# Editing a minibinder against a Variovorax tetratricopeptide repeat protein

The starting design is a helical minibinder of 82 residues, aimed at a tetratricopeptide repeat protein from Variovorax. How it sits is uncertain, since modelling finds no convincing placement for it. All structures and effects here are computed, by comparing predicted interfaces, and none is measured.

Target sequence, possibly a single domain: MTVTPRSTTTAISLDTAAIISERSKRTWQRRLAEGEVIRLADDARGRSMVCLTDVAALICIPLQGDDVDLLLEADAGSAAAQRDLGQLFASHEKYEIAVHWLRQAAEQGDADAMQCLGAAHAAGEGVAQDNDLALMWVARSAAQGHVIARAQTRGLLSCGS

Starting binder: MKKLSEEEIIKLVNKIQIMVARAIRRGRMSYERILELFEIYWGKLEKLVEQSGLNDERFLSYLEGNYEAIIELLEEYRRRQQ

Predicted structure:
């Protein structure tokens, strides 16, 4: 057992490591094969895991305070954390990564993430600009009871003939 | 004087929404301070919309919906701070 700071037991999936470092999964698999990073035990879902300390220097945005906990919760599948992590990457203009996390949360039914995806498609941030996809995501968010998206949908309908 | 497209305005809306959402999540700023900053940035955005001659009714309704949505988010935050 190592007695290193909090990061000795901290694991993150290989897929997440690739995304937040802006490197391919194949790049990370090669690093594992060459011994540049330590392979940890698979998690309960069978995912390949790496030590966060091996990823930290390659993360493409600065993480502060509770951002590490947010990352770990998002990697573990929390829709709320994925939505918040997506917003964090968007605040650093890492829009493609932001959309990745927002999409994960939206696919779990997070209505805030759906609304954020609608905005991303409307603006062409991290995805190609597409007003039809923007409307689709806002409408799905509204259908989930999202107050903001319902107001947006109502406003669009009231502008019709 | 700089003219912006609807898409460029939407990018600014996204930045404002993210600023507010992050300030709420961190929980270190008061409701009143976050509201003050939001109103300042939103006021600047409204001036850019006017200067750019953007008057499509659907677009303006989209902006109003976003404004009201952010206000509702801030009201929920105020209730939680009490």
């Amino acid at each position: 057992m190592t007695v290193t700071p909090r990061s000795t037991t901290t694991a993150i999936s290989l897929d997440t490591a690739a995304i937040i470092s802006e490197r391919s999964k194949r790049t990370w698999q090669r690093r594992l094969a060459e011994g540049e990073v330590i392979r940890l035990a698979d998690d309960a879902r069978g995912r390949s895991m790496v030590c966060l300390t091996d990823v930290a220097a390659l993360i493409c945005i600065p993480l502060q305070g509770d951002d590490v906990d947010l990352l770990l919760e998002a990697d573990a599948g929390s829709a709320a954390a994925q939505r918040d992590l997506g917003q964090l990457f968007a605040s650093h203009e890492k829009y493609e990564i932001a959309v990745h996390w927002l999409r994960q949360a939206a696919e779990q039914g997070d209505a805030d993430a759906m609304q954020c995806l609608g905005a991303a498609h409307a603006a062409g941030e991290g995805v190609a600009q597409d007003n039809d996809l923007a409307l689709m995501w806002v409408a799905r968010s509204a259908a989930q009871g999202h107050v903001i998206a319902r107001a947006q949908t109502r406003g669009l309908l009231s502008c019709g003939s | 004087m700089k003219k912006l497209s609807e898409e460029e305005i939407i990018k600014l809306v996204n930045k404002i929404q993210i600023m507010v959402a992050r300030a709420i999540r961190r929980g270190r700023m008061s409701y009143e301070r976050i509201l003050e900053l939001f109103e300042i940035y939103w006021g600047k955005l409204e001036k850019l919309v006017e200067q750019s001659g953007l008057n499509d009714e659907r677009f303006l309704s989209y902006l109003e919906g976003n404004y009201e949505a952010i206000i509702e988010l801030l009201e929920e935050y105020r209730r939680r701070q009490q």

Each mutant is built on the best design so far, called the template, and compared with it. Edits always refer to the binder.

## The first and third helices

The first mutant combines p.Lys11Arg/p.Arg22Ala in helix 1 with p.Glu72Gly in helix 3, none at a position with known contacts. Grafting these onto the template loosens its predicted grip, and they are dropped. The binder still has no reliable placement, so contacts cannot explain the loss.

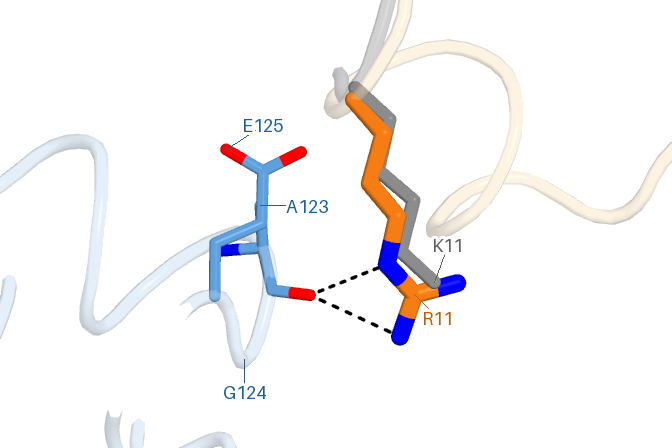
The p.Lys11Arg edit with target Ala123, Gly124 and Glu125, showing the old side chain in gray, the new one in orange and target residues in blue. Only one of the repeated predictions is pictured each time, with dashes for its possible hydrogen bonds; the description keeps to bonds found in a majority of the models.

In helix 3, p.Glu57Tyr replaces a glutamate that likewise has no established partner. Against the target, this mutant is predicted to perform on par with the template, which stays. The tyrosine only grazes target Cys159, apparently too lightly to matter.

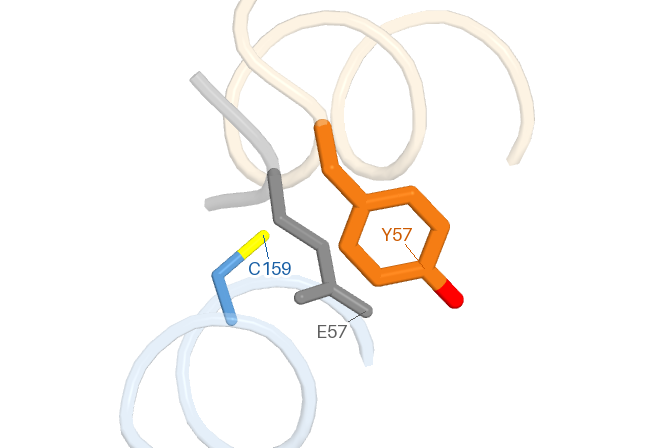
The p.Glu57Tyr edit with target Cys159.

Back in helix 1, p.Gln17Asn shortens an amide side chain whose contacts are also unknown. With this edit the modelled hold tightens, and the mutant becomes the template. Asn17 rests against target Ile148, and its shorter reach may let the helix settle closer to that hydrophobic residue.

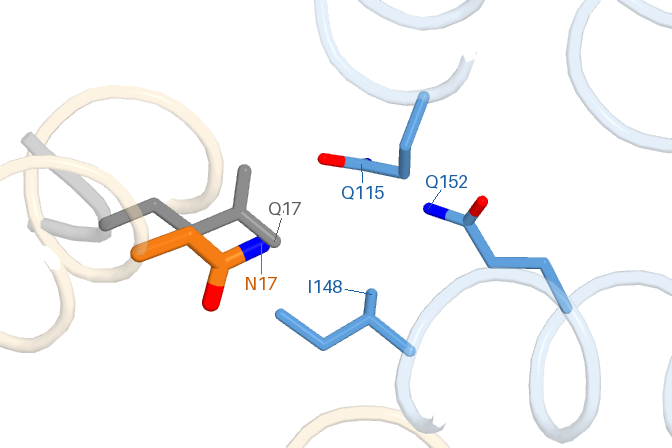
The p.Gln17Asn edit with target Gln115, Ile148 and Gln152.

## Around target Ala119, Ala123 and Ile148

Binder Glu7 brushes target Ala122 and Gln129, and p.Glu7Arg reverses its charge. The predicted outcome is an improvement, so the edit is kept. Arg7 lies against target Ala123 and Gln129. No salt bridge appears, and the longer side chain probably helps by covering more surface.

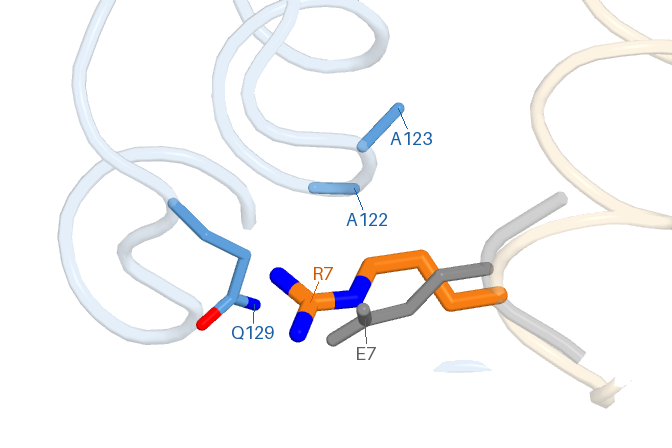
The p.Glu7Arg edit with target Ala122, Ala123 and Gln129.

Next comes p.Asn14Tyr/p.Asn17Met/p.Gly65Asp. In the template, Asn14 hydrogen-bonds to the backbone of target Ala119, Asn17 meets target Ile148, and Gly65 skims target Ala151. When these edits are applied, predicted binding falls sharply, and they are discarded. The binder no longer docks convincingly. All three residues grow, so crowding is plausible, but no single edit can be blamed.

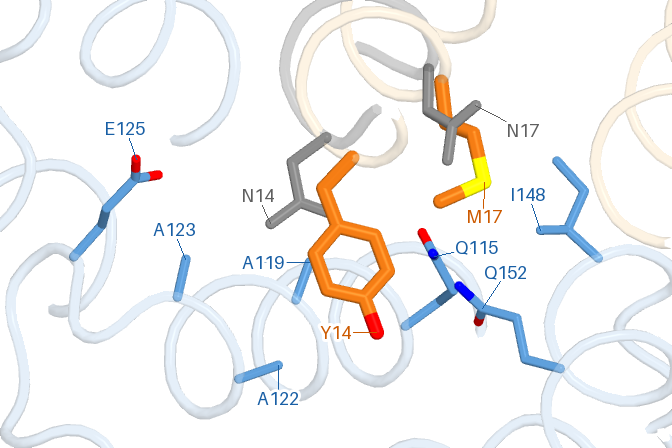
The p.Asn14Tyr and p.Asn17Met edits with target residues including Ala119, Ile148 and Gln152.

## Target Asp84 and Ala151

The edit p.Arg25Met removes a charge from helix 1. Binder Arg25 forms salt bridges with target Asp84 and Asp112 and a hydrogen bond to Gln87. It also leans on target Asp84 and Arg83, despite sharing the latter's charge. The computed change in binding is a decrease, and the template stands. Met25 makes only faint contact with target Arg83 and Asp84, and seems to offer little in place of the lost polar bonds.

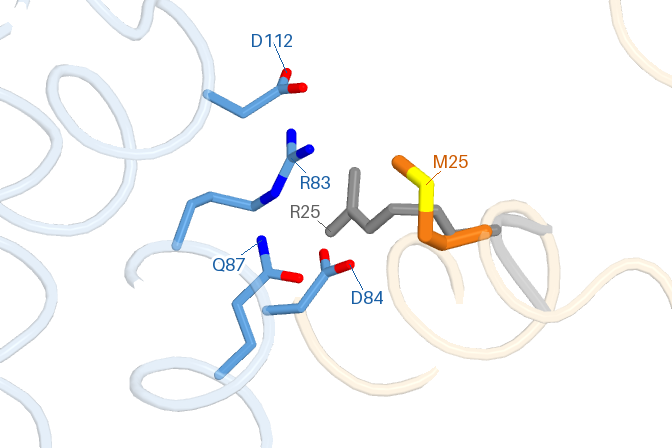
The p.Arg25Met edit with target Arg83, Asp84, Gln87 and Asp112.

With p.Gly65Phe, a ring replaces the glycine that skims target Ala151. Grafting it onto the template weakens the predicted grip, so glycine stays. Phe65 actually gains contact, reaching target Ala151, Arg154 and Gly155. The contacts alone do not explain the loss, though the ring might prop the helices apart.

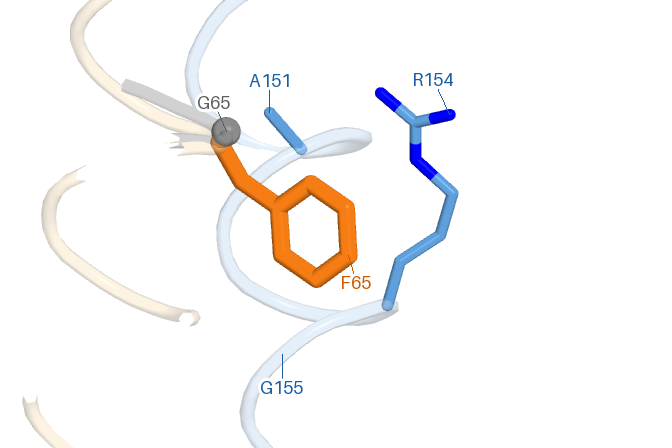
The p.Gly65Phe edit with target Ala151, Arg154 and Gly155.

Position 25 changes again in p.Arg25Trp, replacing the arginine that bonds to target Asp84, Gln87 and Asp112. This mutant is predicted to perform about as well as the template, which is retained. Trp25 spreads over target Ala80, Arg83 and Asp84, while binder Arg22 gains a salt bridge to Asp84. Broad packing and a substitute charge pair probably supply the compensation that the methionine mutant lacks.

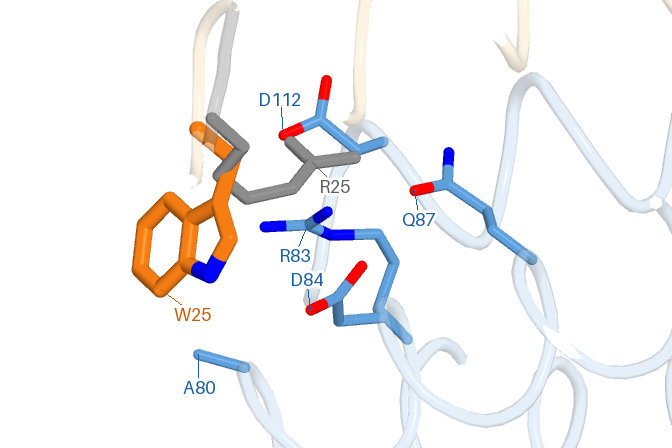
The p.Arg25Trp edit with target Ala80, Arg83, Asp84, Gln87 and Asp112.

## Target Gln152 and the Ala123 patch

In p.Glu8Asp/p.Ser61Asn/p.Tyr62Phe, only the outgoing Tyr62 has a steady partner, target Gln152. With these edits the modelled hold tightens, and all three enter the template. Asp8 makes no lasting contact, Asn61 just reaches target Cys159, and Phe62 stays against Gln152. Shedding the hydroxyl may spare the cost of burying a polar group, but the gain belongs to the set as a whole.

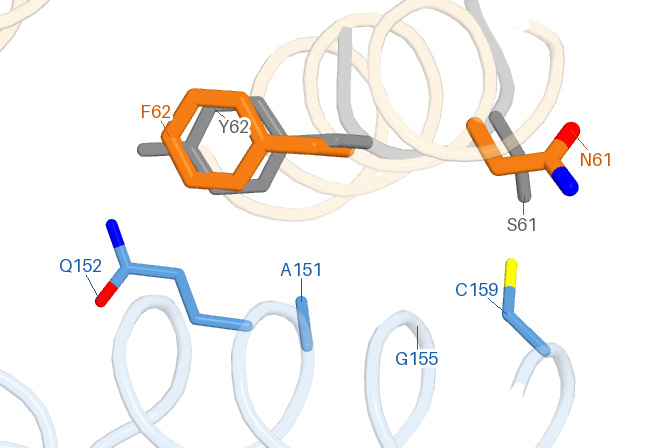
The p.Tyr62Phe and p.Ser61Asn edits with target Ala151, Gln152, Gly155 and Cys159.

Binder Ile10 lightly touches target Ala123, and p.Ile10Leu moves its branch point outward. The result for predicted engagement is a gain, and the edit carries forward. Leu10 grazes both target Ala122 and Ala123. That is little extra contact, so leucine's greater preference for helices may also contribute.

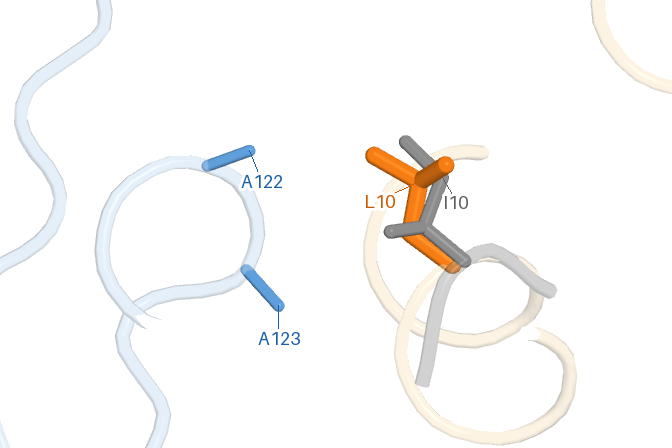
The p.Ile10Leu edit with target Ala122 and Ala123.

One turn away, p.Arg7Ser trims the side chain lying against target Ala123 and Gln129. If it is applied, binding is expected to go down, so arginine stays. Ser7 hydrogen-bonds to the backbone of target Ala123 but gives up the packing. As in the comparison with glutamate, arginine's reach appears to count.

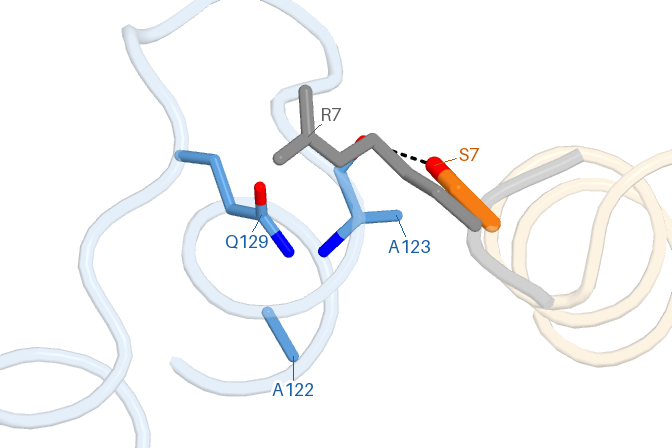
The p.Arg7Ser edit with target Ala122, Ala123 and Gln129.

## Target Gln87, Val147 and their neighbours

The mutant p.Arg7Phe/p.Arg22Ala/p.Ala69Lys alters separate patches. Binder Arg7 covers target Ala123 and Gln129, Arg22 rests on target Gln87 and Leu88, and Ala69 nestles against target Val147 and Ile148. The computed change is a large decrease in binding, and the template is unchanged. No dependable placement remains. Forcing a charged lysine against hydrophobic residues is one possible cause, though the other edits could matter as much.

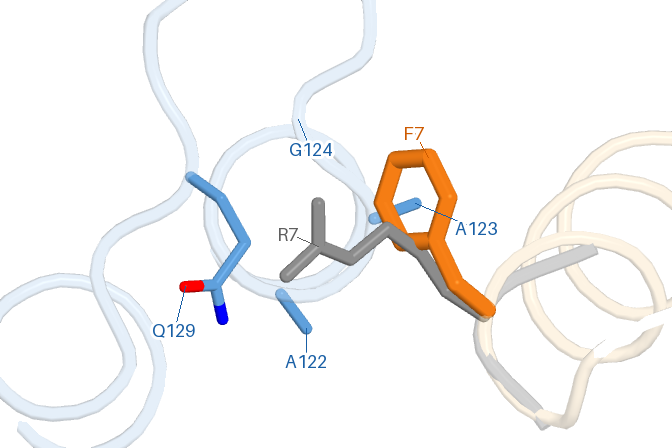
The p.Arg7Phe edit, laid onto the earlier design's pose, with target Ala122, Ala123, Gly124 and Gln129.

Hydrophobic residues change shape in p.Leu10Ile/p.Ile18Tyr/p.Phe62Leu. Beforehand, Leu10 grazes target Ala122 and Ala123, Ile18 presses on target Gln87, and Phe62 meets target Gln152. Grafting these edits onto the template greatly loosens its predicted grip, and none is kept. Ile10 brushes only Ala123, Tyr18 scarcely meets Gln87, and Leu62 keeps Gln152. The unedited binder Ile70 loses target Ile148, suggesting a wider shift. Restoring Ile10 undoes an earlier gain, but its share of this loss is unknown.

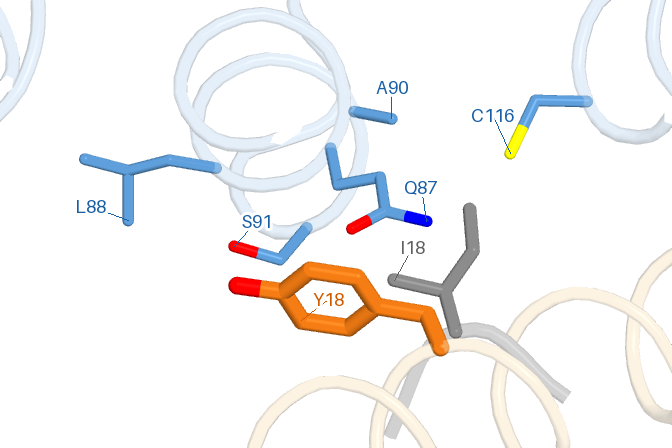
The p.Ile18Tyr edit with target Gln87, Leu88, Ala90, Ser91 and Cys116.

In p.Ala21Asp/p.Ala69Ser/p.Leu73Phe, the outgoing Ala21 lightly touches target Gln87, while Ala69 and Leu73 both sit against target Val147 and Ile148. This mutant is predicted to perform far worse than the template and is set aside. Its position on the target becomes uncertain. A hydroxyl and a bulkier ring may disrupt the hydrophobic fit, or the new aspartate may be unwelcome near the target's acidic residues.

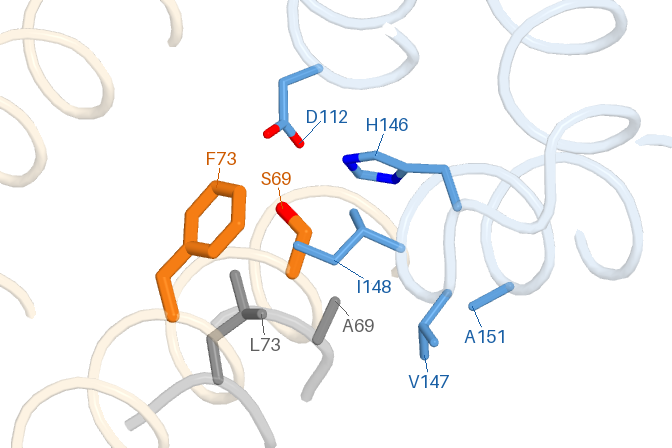
The p.Ala69Ser and p.Leu73Phe edits with target residues including His146, Val147 and Ile148.

The mutant p.Arg7Asn/p.Asn14Trp/p.Glu72Trp replaces the arginine on target Ala123 and Gln129, the asparagine bonded to target Ala119, and a glutamate resting on target Val147. With these edits the modelled hold weakens greatly, and the template stays. Asn7 touches Ala123 and bonds to its backbone, while Trp72 keeps Val147. Trp14 spreads across target Ala90, Tyr95, Ala119, Ala120 and Glu125 but lacks the backbone hydrogen bond. Helix 3 gains contacts with target Gln152, Gly155 and Leu156, yet binder Asn17 leaves target Ile148. The added bulk may displace the binder, although these edits cannot be separated.

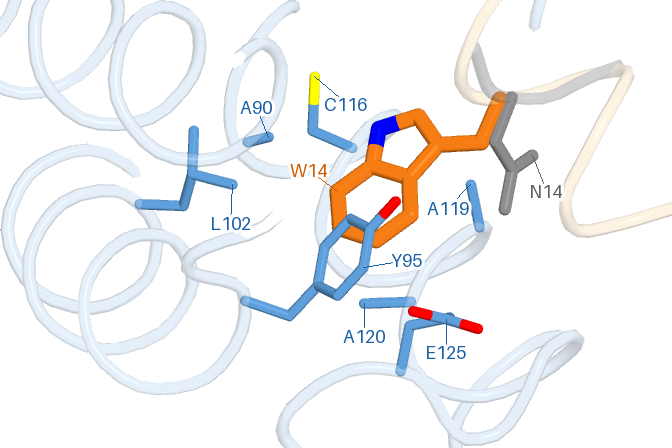
The p.Asn14Trp edit with target residues including Ala90, Tyr95, Ala119, Ala120 and Glu125.

## What this target wants

The best design carries p.Glu7Arg/p.Glu8Asp/p.Ile10Leu/p.Gln17Asn/p.Ser61Asn/p.Tyr62Phe. It is predicted to bind far better than the start, and its interface is modelled with confidence.

Final binder: MKKLSERDILKLVNKINIMVARAIRRGRMSYERILELFEIYWGKLEKLVEQSGLNDERFLNFLEGNYEAIIELLEEYRRRQQ

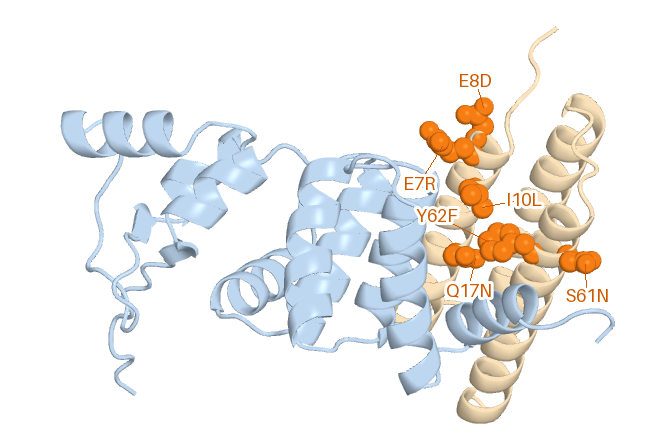
The final complex, with the target in pale blue, the binder in pale orange and side chains that differ from the start as orange spheres.

Along binder helix 1, the predictions favor a long arginine at 7 over target Ala123 and Gln129, leucine at 10, and a compact asparagine at 17 against target Ile148. Position 25 suits arginine, which pairs with target Asp84 and Asp112, although tryptophan does about as well.

Other contacts are present but never tested alone. Binder Asn14 bonds to the backbone of target Ala119, Lys11 lies on target Ala123 and Glu125, and Lys15 pairs with target Glu93. Binder Ile18 and Arg22 cover target Gln87. In helix 3, the nonpolar Ala69, Ile70 and Leu73, along with Glu72, gather around target Val147 and Ile148, while Phe62 meets target Gln152.

The predictions argue against serine at 7, methionine at 25 and phenylalanine in place of Gly65. More tentatively, since the evidence comes from combined edits, they disfavor large rings at 14 and 18 and polar residues at 69. Overall, they favor a close fit over added bulk, even when that bulk touches more of the target.